**Biochemist:** The target is a tetratricopeptide repeat protein from Nitrospira sp., possibly a single domain of it.

Target sequence: MTIKNGDAPDNISCVNRLTIQDCLERLRQLTDTLALCPTDIITRCELAALLERLGQHEEALANWNAALSSQPNNLMAREGSARCRQWMGRSLQFPS

Starting binder sequence: SKLTKKEKKMKKRQNKVIIKIFEMAIDELKEMIDKAGDKEGKKILDSIKKFIKELKKLVDKGELSRAGANVMFDKLDDLYKKVNS

Backbone model:
């Protein structure tokens, strides 16, 4: 992803820019679904991915781990958890 | 009991993130409204800013309901549609 001047108005490609409006719509749908079915692993992973994309790594980790509680073999959740743990473990020391 | 405490904690964390996303939307809408010179949109945005202050109080207490959050989702969606019309 190039983050330089990708917001130019004459650029037709919307693939490089996710609108906040889209994020709001996805967030409402995901949280509505999880309120009805808290163990929906696909929805849980989609929420975790959205949060990670928005820079919310602690909350993303919580949701990746919730998915792993239900499906330990889920590759996407294992990769997501690992990425978020690296962010959180940069300053981690083993006290014991 | 213990399960209830964990559910409350997760809900509160989730709602704090939702508030951050609402604030991002408010910033974007402000920019669009200023560009368009939309005086009516500015009044609506000012009312939305008052609502988010109340939502923040509810989140801090762990009392923001799904229905309460959906009122803000609706207000933001309506304003986006108005500005883009």
């Amino acid at each position: 992803m190039t983050i330089k001047n990708g917001d130019a108005p004459d650029n037709i490609s919307c693939v490089n820019r996710l609108t906040i409006q889209d994020c709001l719509e996805r967030l409402r749908q995901l949280t509505d679904t999880l309120a009805l079915c808290p163990t929906d692993i696909i929805t849980r992973c989609e929420l975790a991915a959205l949060l990670e994309r928005l820079g919310q790594h602690e909350e993303a980790l919580a949701n990746w781990n919730a998915a792993l509680s239900s499906q330990p073999n889920n590759l996407m959740a294992r990769e997501g958890s690992a990425r978020c743990r690296q962010w959180m473990g940069r300053s981690l020391q083993f006290p014991s | 009991s213990k399960l209830t405490k964990k559910e409350k904690k997760m809900k509160k964390r989730q709602n704090k993130v939702i508030i951050k996303i609402f604030e991002m939307a408010i910033d974007e809408l402000k920019e669009m409204i200023d560009k368009a010179g939309d005086k009516e949109g500015k009044k609506i945005l000012d009312s939305i800013k008052k609502f988010i202050k109340e939502l923040k109080k509810l989140v801090d207490k762990g009392e923001l309901s799904r229905a309460g959050a959906n009122v803000m989702f609706d207000k933001l969606d309506d304003l986006y549609k108005k500005v883009n019309s």

Both the structures and every effect on binding discussed here come from a structure prediction model, not from a laboratory test. The first design puts leucine in place of Tyr80, in the binder's helix 3. What does that tyrosine do?

**Structural biologist:** The binder's Tyr80 packs against Gln21 of the target. Replacing it with leucine is predicted to impair binding severely: the model no longer finds a docked arrangement it trusts, so there are no new contacts to read. Leucine is greasy but lacks the aromatic ring, which may be what this spot needs. The starting design remains the parent sequence.

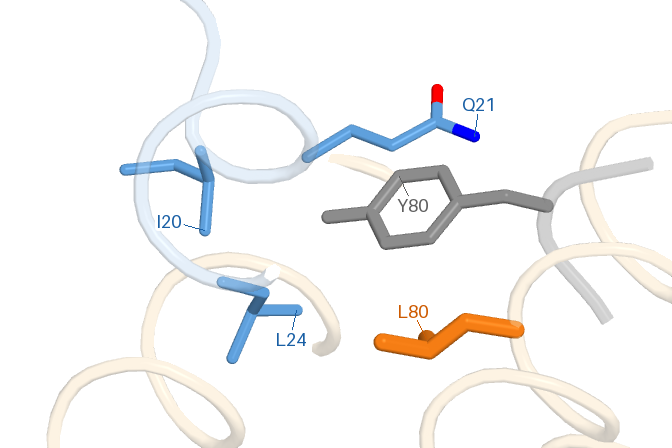
Tyr80 (gray) replaced by leucine (orange), laid onto the parent's pose, with target residues Ile20, Gln21 and Leu24 in blue. Dashes in these pictures mark polar contacts in a single prediction; the description keeps to bonds found in a majority of the models.

**Biochemist:** The next design has tyrosine in place of Glu28, in helix 1.

**Structural biologist:** Glu28 of the binder rests against the target's Ile20. The mutation brings a large predicted loss, again without a trustworthy docked pose. One plausible reason is that tyrosine gives up the negative charge of glutamate. The parent sequence is unchanged.

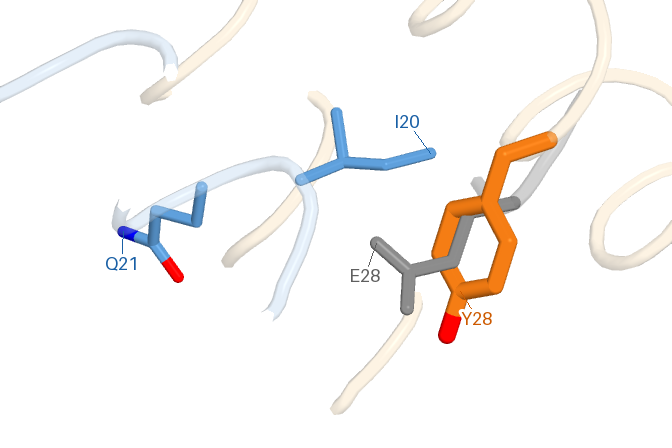
Tyrosine in place of Glu28, with target residues Ile20 and Gln21.

**Biochemist:** What about leucine at that position, still in place of Glu28?

**Structural biologist:** The contact at stake is the same one, with the target's Ile20. Leucine too is predicted to be strongly deleterious, and the model cannot place the binder with confidence. Leucine is closer to glutamate in size, so bulk alone is an unlikely explanation for both results. Loss of the charge fits both. The parent stays as it was.

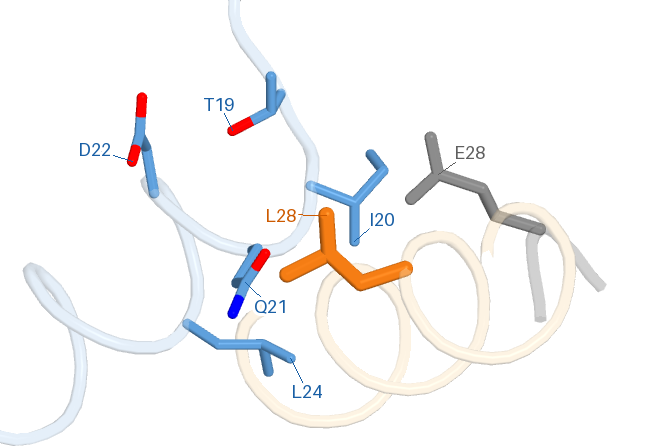
Leucine in place of Glu28, laid onto the parent's pose, with target residues Thr19, Ile20, Gln21, Asp22 and Leu24.

**Biochemist:** Now helix 3 again: glutamine in place of Arg66.

**Structural biologist:** Arg66 forms a salt bridge with the target's Asp32 and packs on Asp32 and Ala35. Exchanging it for glutamine is predicted to improve binding, so this design becomes the parent sequence. Gln66 hydrogen-bonds to the target's Thr31 and Asp32 and still packs on Ala35. Nearby, the binder's Asn70 gains a hydrogen bond to Asp32. An uncharged polar side chain probably suits this mixed surface, even at the cost of a salt bridge.

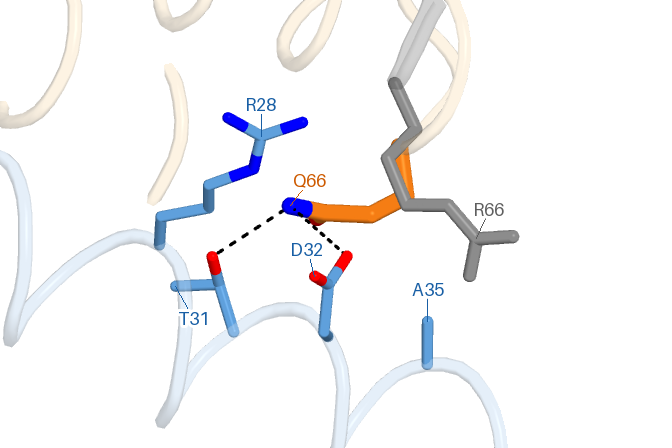
Glutamine in place of Arg66, with target residues Arg28, Thr31, Asp32 and Ala35.

**Biochemist:** On that new parent, lysine goes in place of Ile18 in helix 1.

**Structural biologist:** Ile18 packs on Leu27 and Thr31 of the target. A large predicted loss follows, with no reliable pose. Lysine likely fails because it brings a positive charge to a contact that relies partly on greasy packing. The parent sequence keeps Ile18.

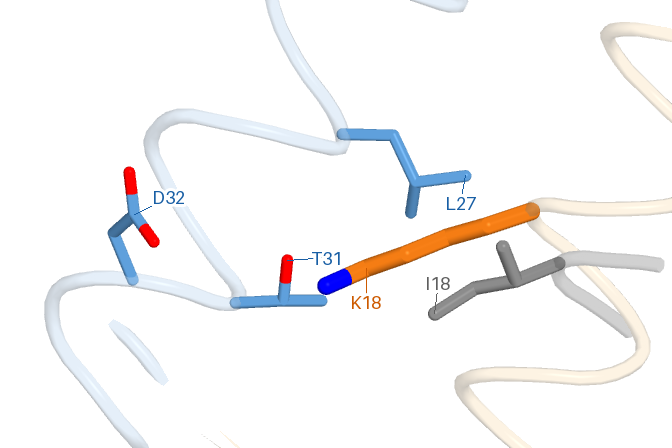
Lysine in place of Ile18, laid onto the parent's pose, with target residues Leu27, Thr31 and Asp32.

**Biochemist:** Then valine in place of Phe73, in helix 3?

**Structural biologist:** The phenylalanine covers the target's Leu24, Leu27 and Arg28. Valine there is predicted to be severely harmful, and the docked arrangement is lost from the model's confident predictions. Valine is much smaller and has no ring, so it probably cannot cover the same three residues. This mutation is not kept.

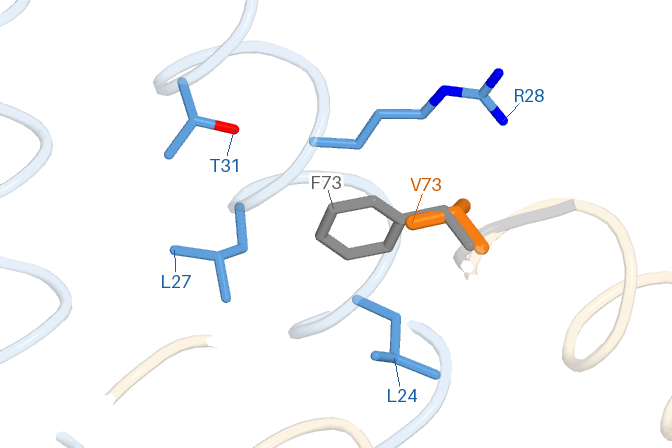
Valine in place of Phe73, laid onto the parent's pose, with target residues Leu24, Leu27, Arg28 and Thr31.

**Biochemist:** Helix 1 has a phenylalanine as well. The next design places isoleucine in place of Phe22.

**Structural biologist:** Phe22 packs on the target's Leu24. The change is predicted to impair binding by a wide margin, and no dependable pose emerges. Isoleucine is still hydrophobic, so the missing aromatic ring is the likelier problem. The parent is unaltered.

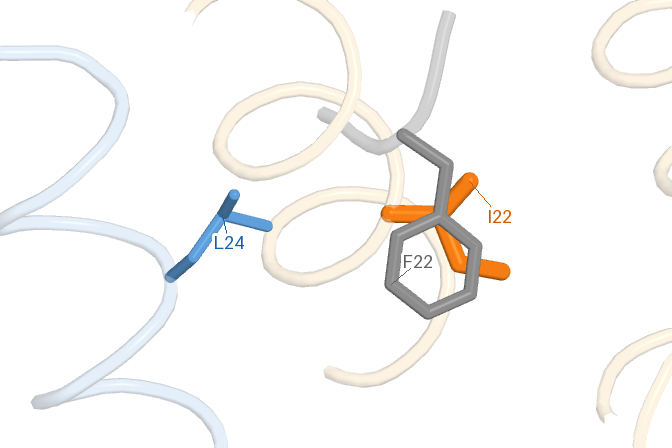
Isoleucine in place of Phe22, laid onto the parent's pose, with target residue Leu24.

**Biochemist:** Five residues earlier in the same helix, serine takes the place of Val17.

**Structural biologist:** Val17 packs on Leu51 and Glu59 of the target. Serine is predicted to be beneficial, and it joins Gln66 in the new parent sequence. The binder shifts in its predicted pose. The Ser17 side chain hydrogen-bonds to the target's Glu59 and Asn63, and its backbone also bonds to Glu59. Met10 now reaches Pro38, Arg13 reaches Ala62, and Gln14 bonds to the backbone of Thr31, while Ile18 and Ile21 each give up a leucine contact. A small polar side chain presumably matches these polar neighbors better than valine does.

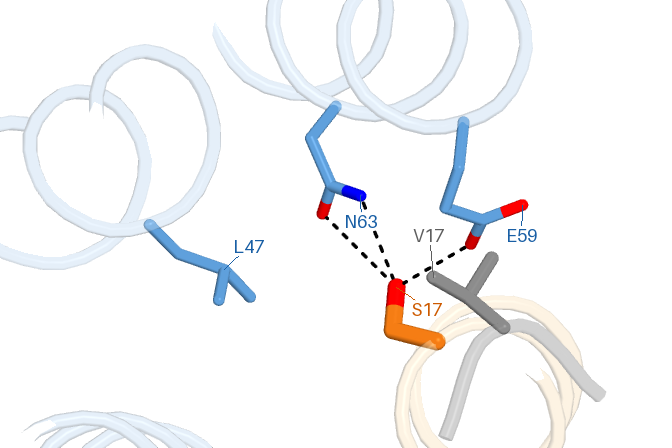
Serine in place of Val17, the old binder laid onto the new pose, with target residues Leu47, Glu59 and Asn63.

**Biochemist:** With Ser17 in place, histidine is tried in place of Asn70, in helix 3.

**Structural biologist:** Asn70 hydrogen-bonds to the target's Asp32. The design shows a large predicted loss, although His70 keeps that bond and adds packing on Arg28. The pose shifts again: Met10 leaves Pro38, Gln14 loses its bond to Thr31, and the backbone bond from Ser17 to Glu59 disappears. The damage may therefore lie in those helix 1 contacts rather than at position 70 itself. Asn70 stays.

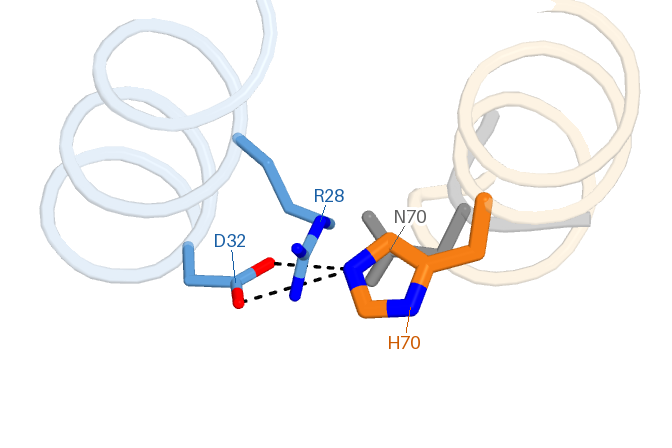
Histidine in place of Asn70, with target residues Arg28 and Asp32.

**Biochemist:** Aspartate in place of Leu55 takes us to helix 2, which we haven't discussed.

**Structural biologist:** Leu55 has no steady contact with the target. Even so, the mutation is predicted to be deleterious, and it is set aside. Asp55 does not touch the target either. Elsewhere, Lys20 gains a salt bridge with the target's Glu59, but Arg13 loses its own to the same residue, and Met10 and Gln14 lose contacts. Perhaps Leu55 supports the binder's own packing, where a charge would be unwelcome.

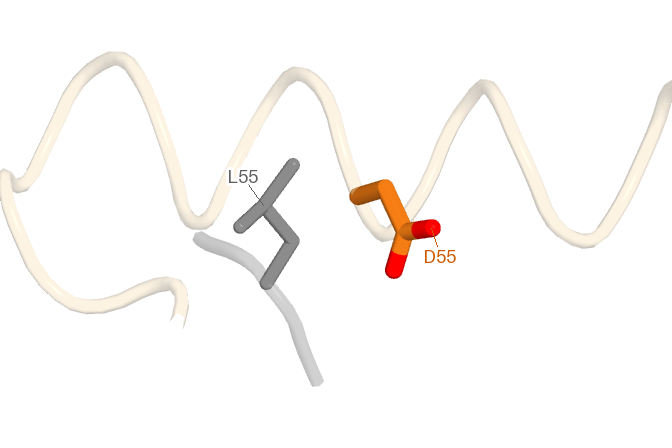
Aspartate in place of Leu55, where no target residue is close enough to be drawn.

**Biochemist:** Back in helix 1, the next design carries threonine in place of Gln14.

**Structural biologist:** Gln14 packs on the target's Thr31 and hydrogen-bonds to its backbone. Threonine gives a predicted gain, so the parent sequence now holds Thr14, Ser17 and Gln66. Thr14 packs on Thr31 and Leu34 and hydrogen-bonds to Arg44. Lys6 also picks up contacts with Ser69 and Ser70, and the backbone of Met10 bonds to Arg44. Threonine is compact, with both a methyl and a hydroxyl group, which may suit a site that is part greasy and part polar.

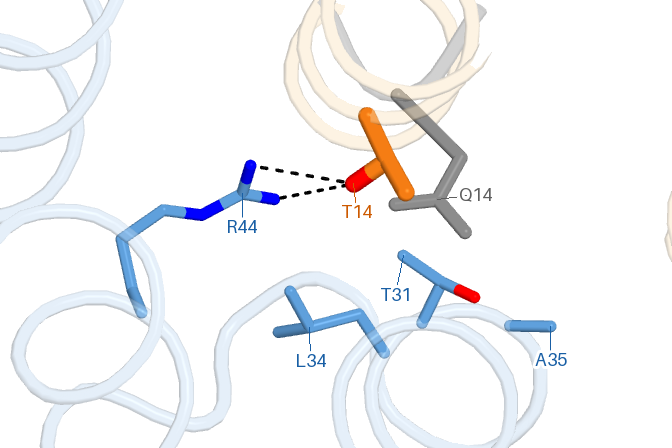
Threonine in place of Gln14, with target residues Thr31, Leu34, Ala35 and Arg44.

**Biochemist:** Since the target's Arg44 is within reach, what does aspartate do in place of Thr14?

**Structural biologist:** Thr14 offers packing on Thr31 and Leu34 plus that hydrogen bond to Arg44. Aspartate is predicted to impair binding, though less drastically than many earlier changes. It does form a salt bridge with Arg44, but it no longer packs on Thr31, and Met10, Arg13 and Phe73 each lose a contact. The added charge pair probably doesn't repay those losses. Thr14 is retained.

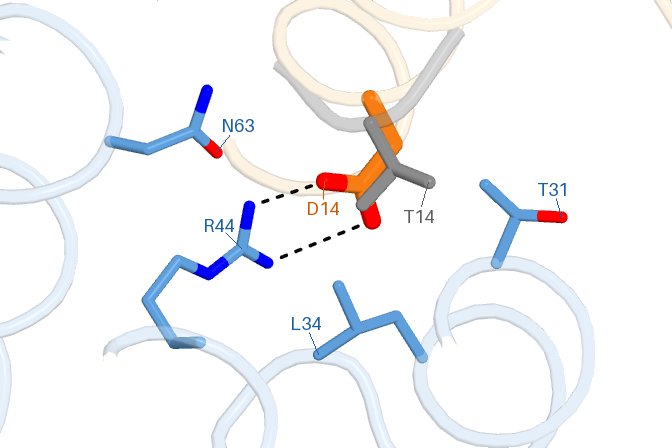
Aspartate in place of Thr14, with target residues Thr31, Leu34, Arg44 and Asn63.

**Biochemist:** Near the end of helix 3, glutamine replaces Asn84.

**Structural biologist:** Asn84 hydrogen-bonds to the target's Gln21. The mutation is predicted to be neutral. Gln84 makes the same bond, as might be expected from two side chains that carry the same amide group. With nothing gained, the parent sequence keeps asparagine.

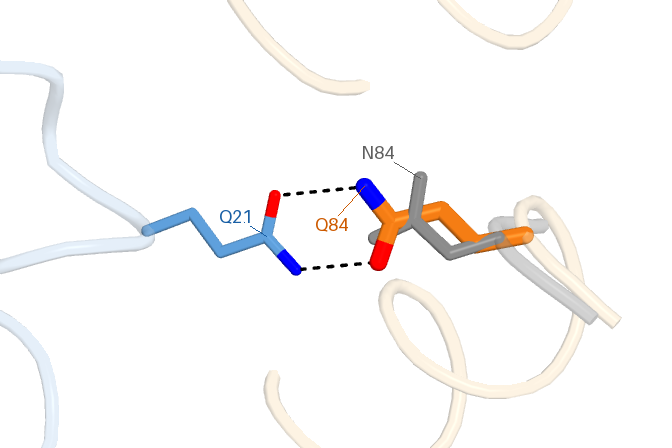
Glutamine in place of Asn84, with target residue Gln21.

**Biochemist:** And lysine in place of Glu7, close to the start of helix 1?

**Structural biologist:** Glu7 only grazes the target's Pro38 and Thr39. Lysine is nevertheless predicted to be very harmful. It still brushes Pro38, and the one notable loss is distant: Glu28 no longer bonds to the backbone of Gln21. These contacts don't account for so large an effect. Adding positive charge to a stretch already rich in lysine may contribute. Glu7 remains.

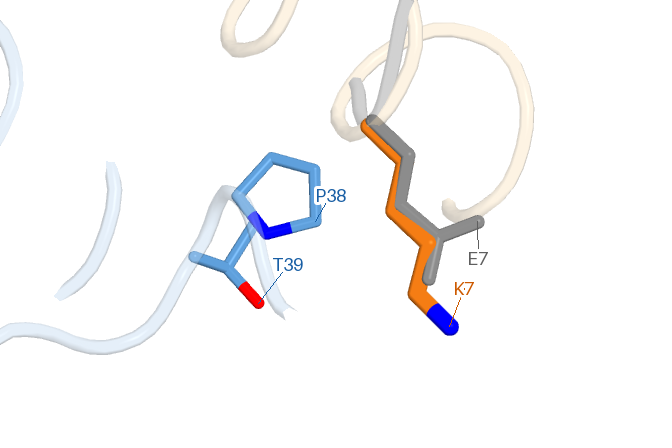
Lysine in place of Glu7, with target residues Pro38 and Thr39.

**Biochemist:** Proline in place of Ser17 comes next.

**Structural biologist:** Ser17 bonds to the target's Glu59 through both side chain and backbone, and to Asn63 through its side chain. Proline causes a large predicted loss. Pro17 packs on Leu51 and Glu59 but makes none of those hydrogen bonds, and Lys6 and Met10 lose contacts too. Proline has no hydroxyl and generally disrupts helices, so either property could be to blame. The parent sequence still has serine.

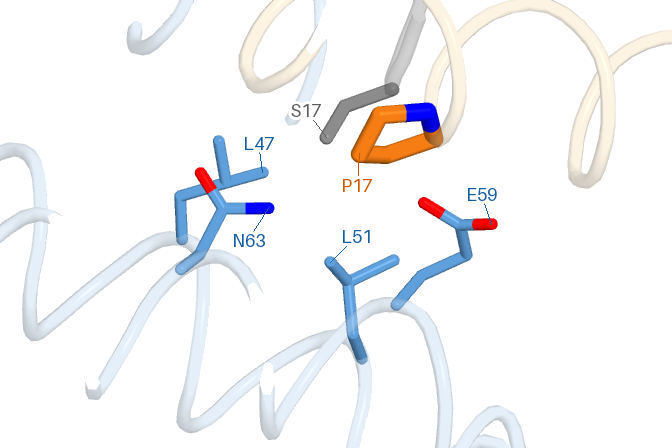
Proline in place of Ser17, with target residues Leu47, Leu51, Glu59 and Asn63.

**Biochemist:** Position 80 again, this time with glutamate in place of Tyr80.

**Structural biologist:** In the current parent, Tyr80 packs on both Gln21 and Leu24 of the target. Glutamate is predicted to be strongly deleterious, with no credible pose. Leucine, tried earlier, is greasy and glutamate is charged, yet both fail in the model. What they share is the absence of an aromatic ring. Tyr80 is kept.

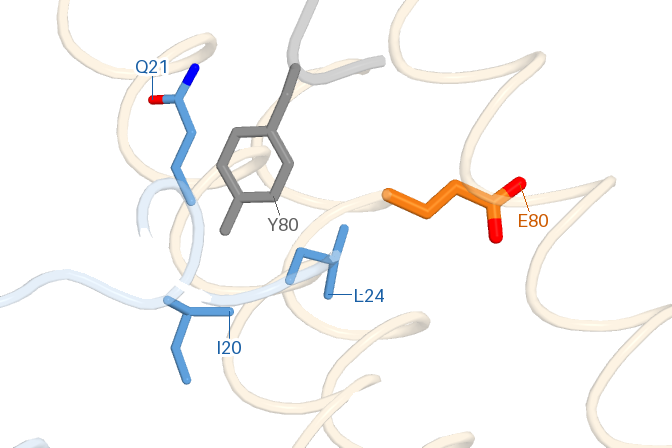
Glutamate in place of Tyr80, laid onto the parent's pose, with target residues Ile20, Gln21 and Leu24.

**Biochemist:** How about glycine in place of Lys11, in helix 1?

**Structural biologist:** Lys11 has just a marginal contact with the target's Pro38. Its removal is predicted to be harmless, leaving binding about level with the parent. Gly11 sits equally lightly by Pro38, so there was probably little interaction to lose. The parent is not changed.

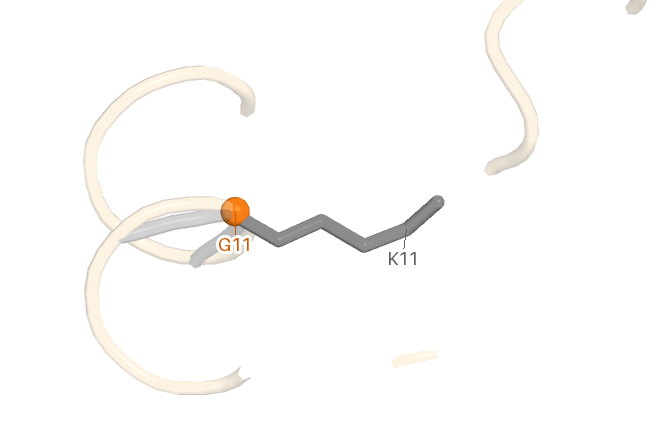
Glycine in place of Lys11, where no target residue is close enough to be drawn.

**Biochemist:** Histidine in place of Asn70 is then repeated, now with Thr14 present.

**Structural biologist:** Asn70 still holds its hydrogen bond to the target's Asp32. This time the swap is predicted to be neutral. His70 keeps the bond and packs on Arg28 and Asp32, and no other contacts are reported lost. The earlier harm thus seems to depend on the surrounding sequence, perhaps because Thr14 steadies helix 1. Asparagine stays in the parent.

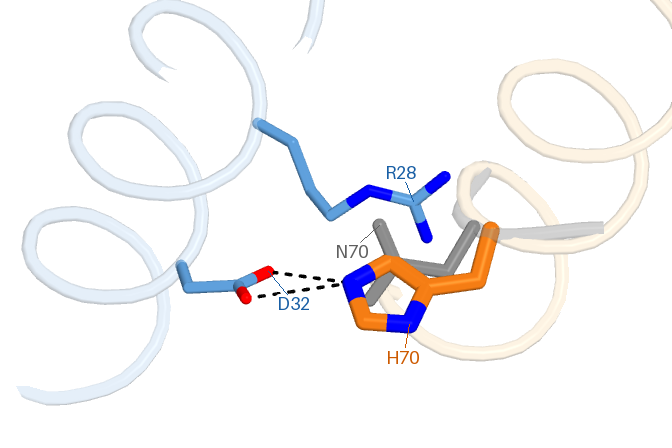
Histidine in place of Asn70 in the Thr14 parent, with target residues Arg28 and Asp32.

**Biochemist:** The last design puts glutamine in place of Glu7.

**Structural biologist:** Glu7 makes its light contact with Pro38 and Thr39 of the target. Glutamine is predicted to make no real difference, even though Arg13 loses its packing on Asn63. Gln7 still brushes Pro38. Losing the negative charge appears tolerable here, which suggests that lysine's trouble came from the positive charge it added.

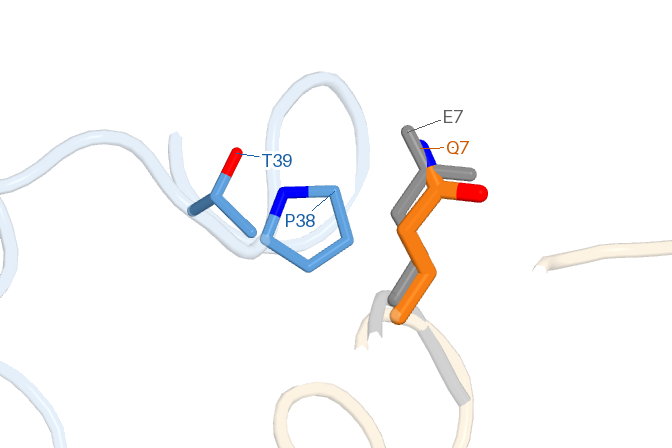
Glutamine in place of Glu7, with target residues Pro38 and Thr39.

**Biochemist:** So which design finishes as the best?

**Structural biologist:** The parent that has stood since threonine replaced Gln14. It carries Thr14, Ser17 and Gln66, and shows a large predicted gain over the starting design, with a confidently modelled interface.

Final binder sequence: SKLTKKEKKMKKRTNKSIIKIFEMAIDELKEMIDKAGDKEGKKILDSIKKFIKELKKLVDKGELSQAGANVMFDKLDDLYKKVNS

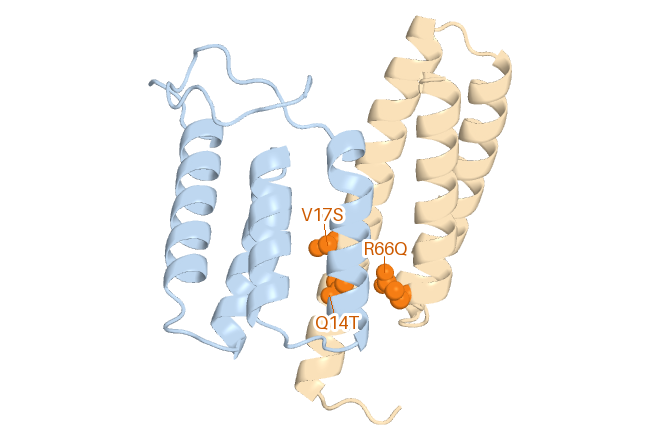
The whole final complex, target pale blue and binder pale orange, with the side chains that differ from the start as orange spheres.

**Biochemist:** What does this target want from a binder?

**Structural biologist:** The predictions favor a two-helix grip. Helix 3 should keep an aromatic residue at 80, against the target's Gln21 and Leu24, and Phe73 over Leu24, Leu27 and Arg28. In helix 1, Phe22 and Ile18 are best left hydrophobic: the smaller or charged replacements tried there and at 73 all fail in the model. Glu28 should stay acidic, since neither tyrosine nor leucine can stand in for it.

Around the polar patches, compact or uncharged polar side chains do well: serine at 17 for Glu59 and Asn63, threonine at 14 for Thr31, Leu34 and Arg44, and glutamine at 66 for Thr31 and Asp32. A salt bridge is no guarantee of better predicted binding, as Arg66 and Asp14 both show. Positions 11 and 84 tolerate the one change tried at each, and position 7 accepts glutamine but not lysine. Histidine at 70 depends on its context. Finally, avoid proline at 17, and be wary of a charge at 55, even though that residue never steadily touches the target.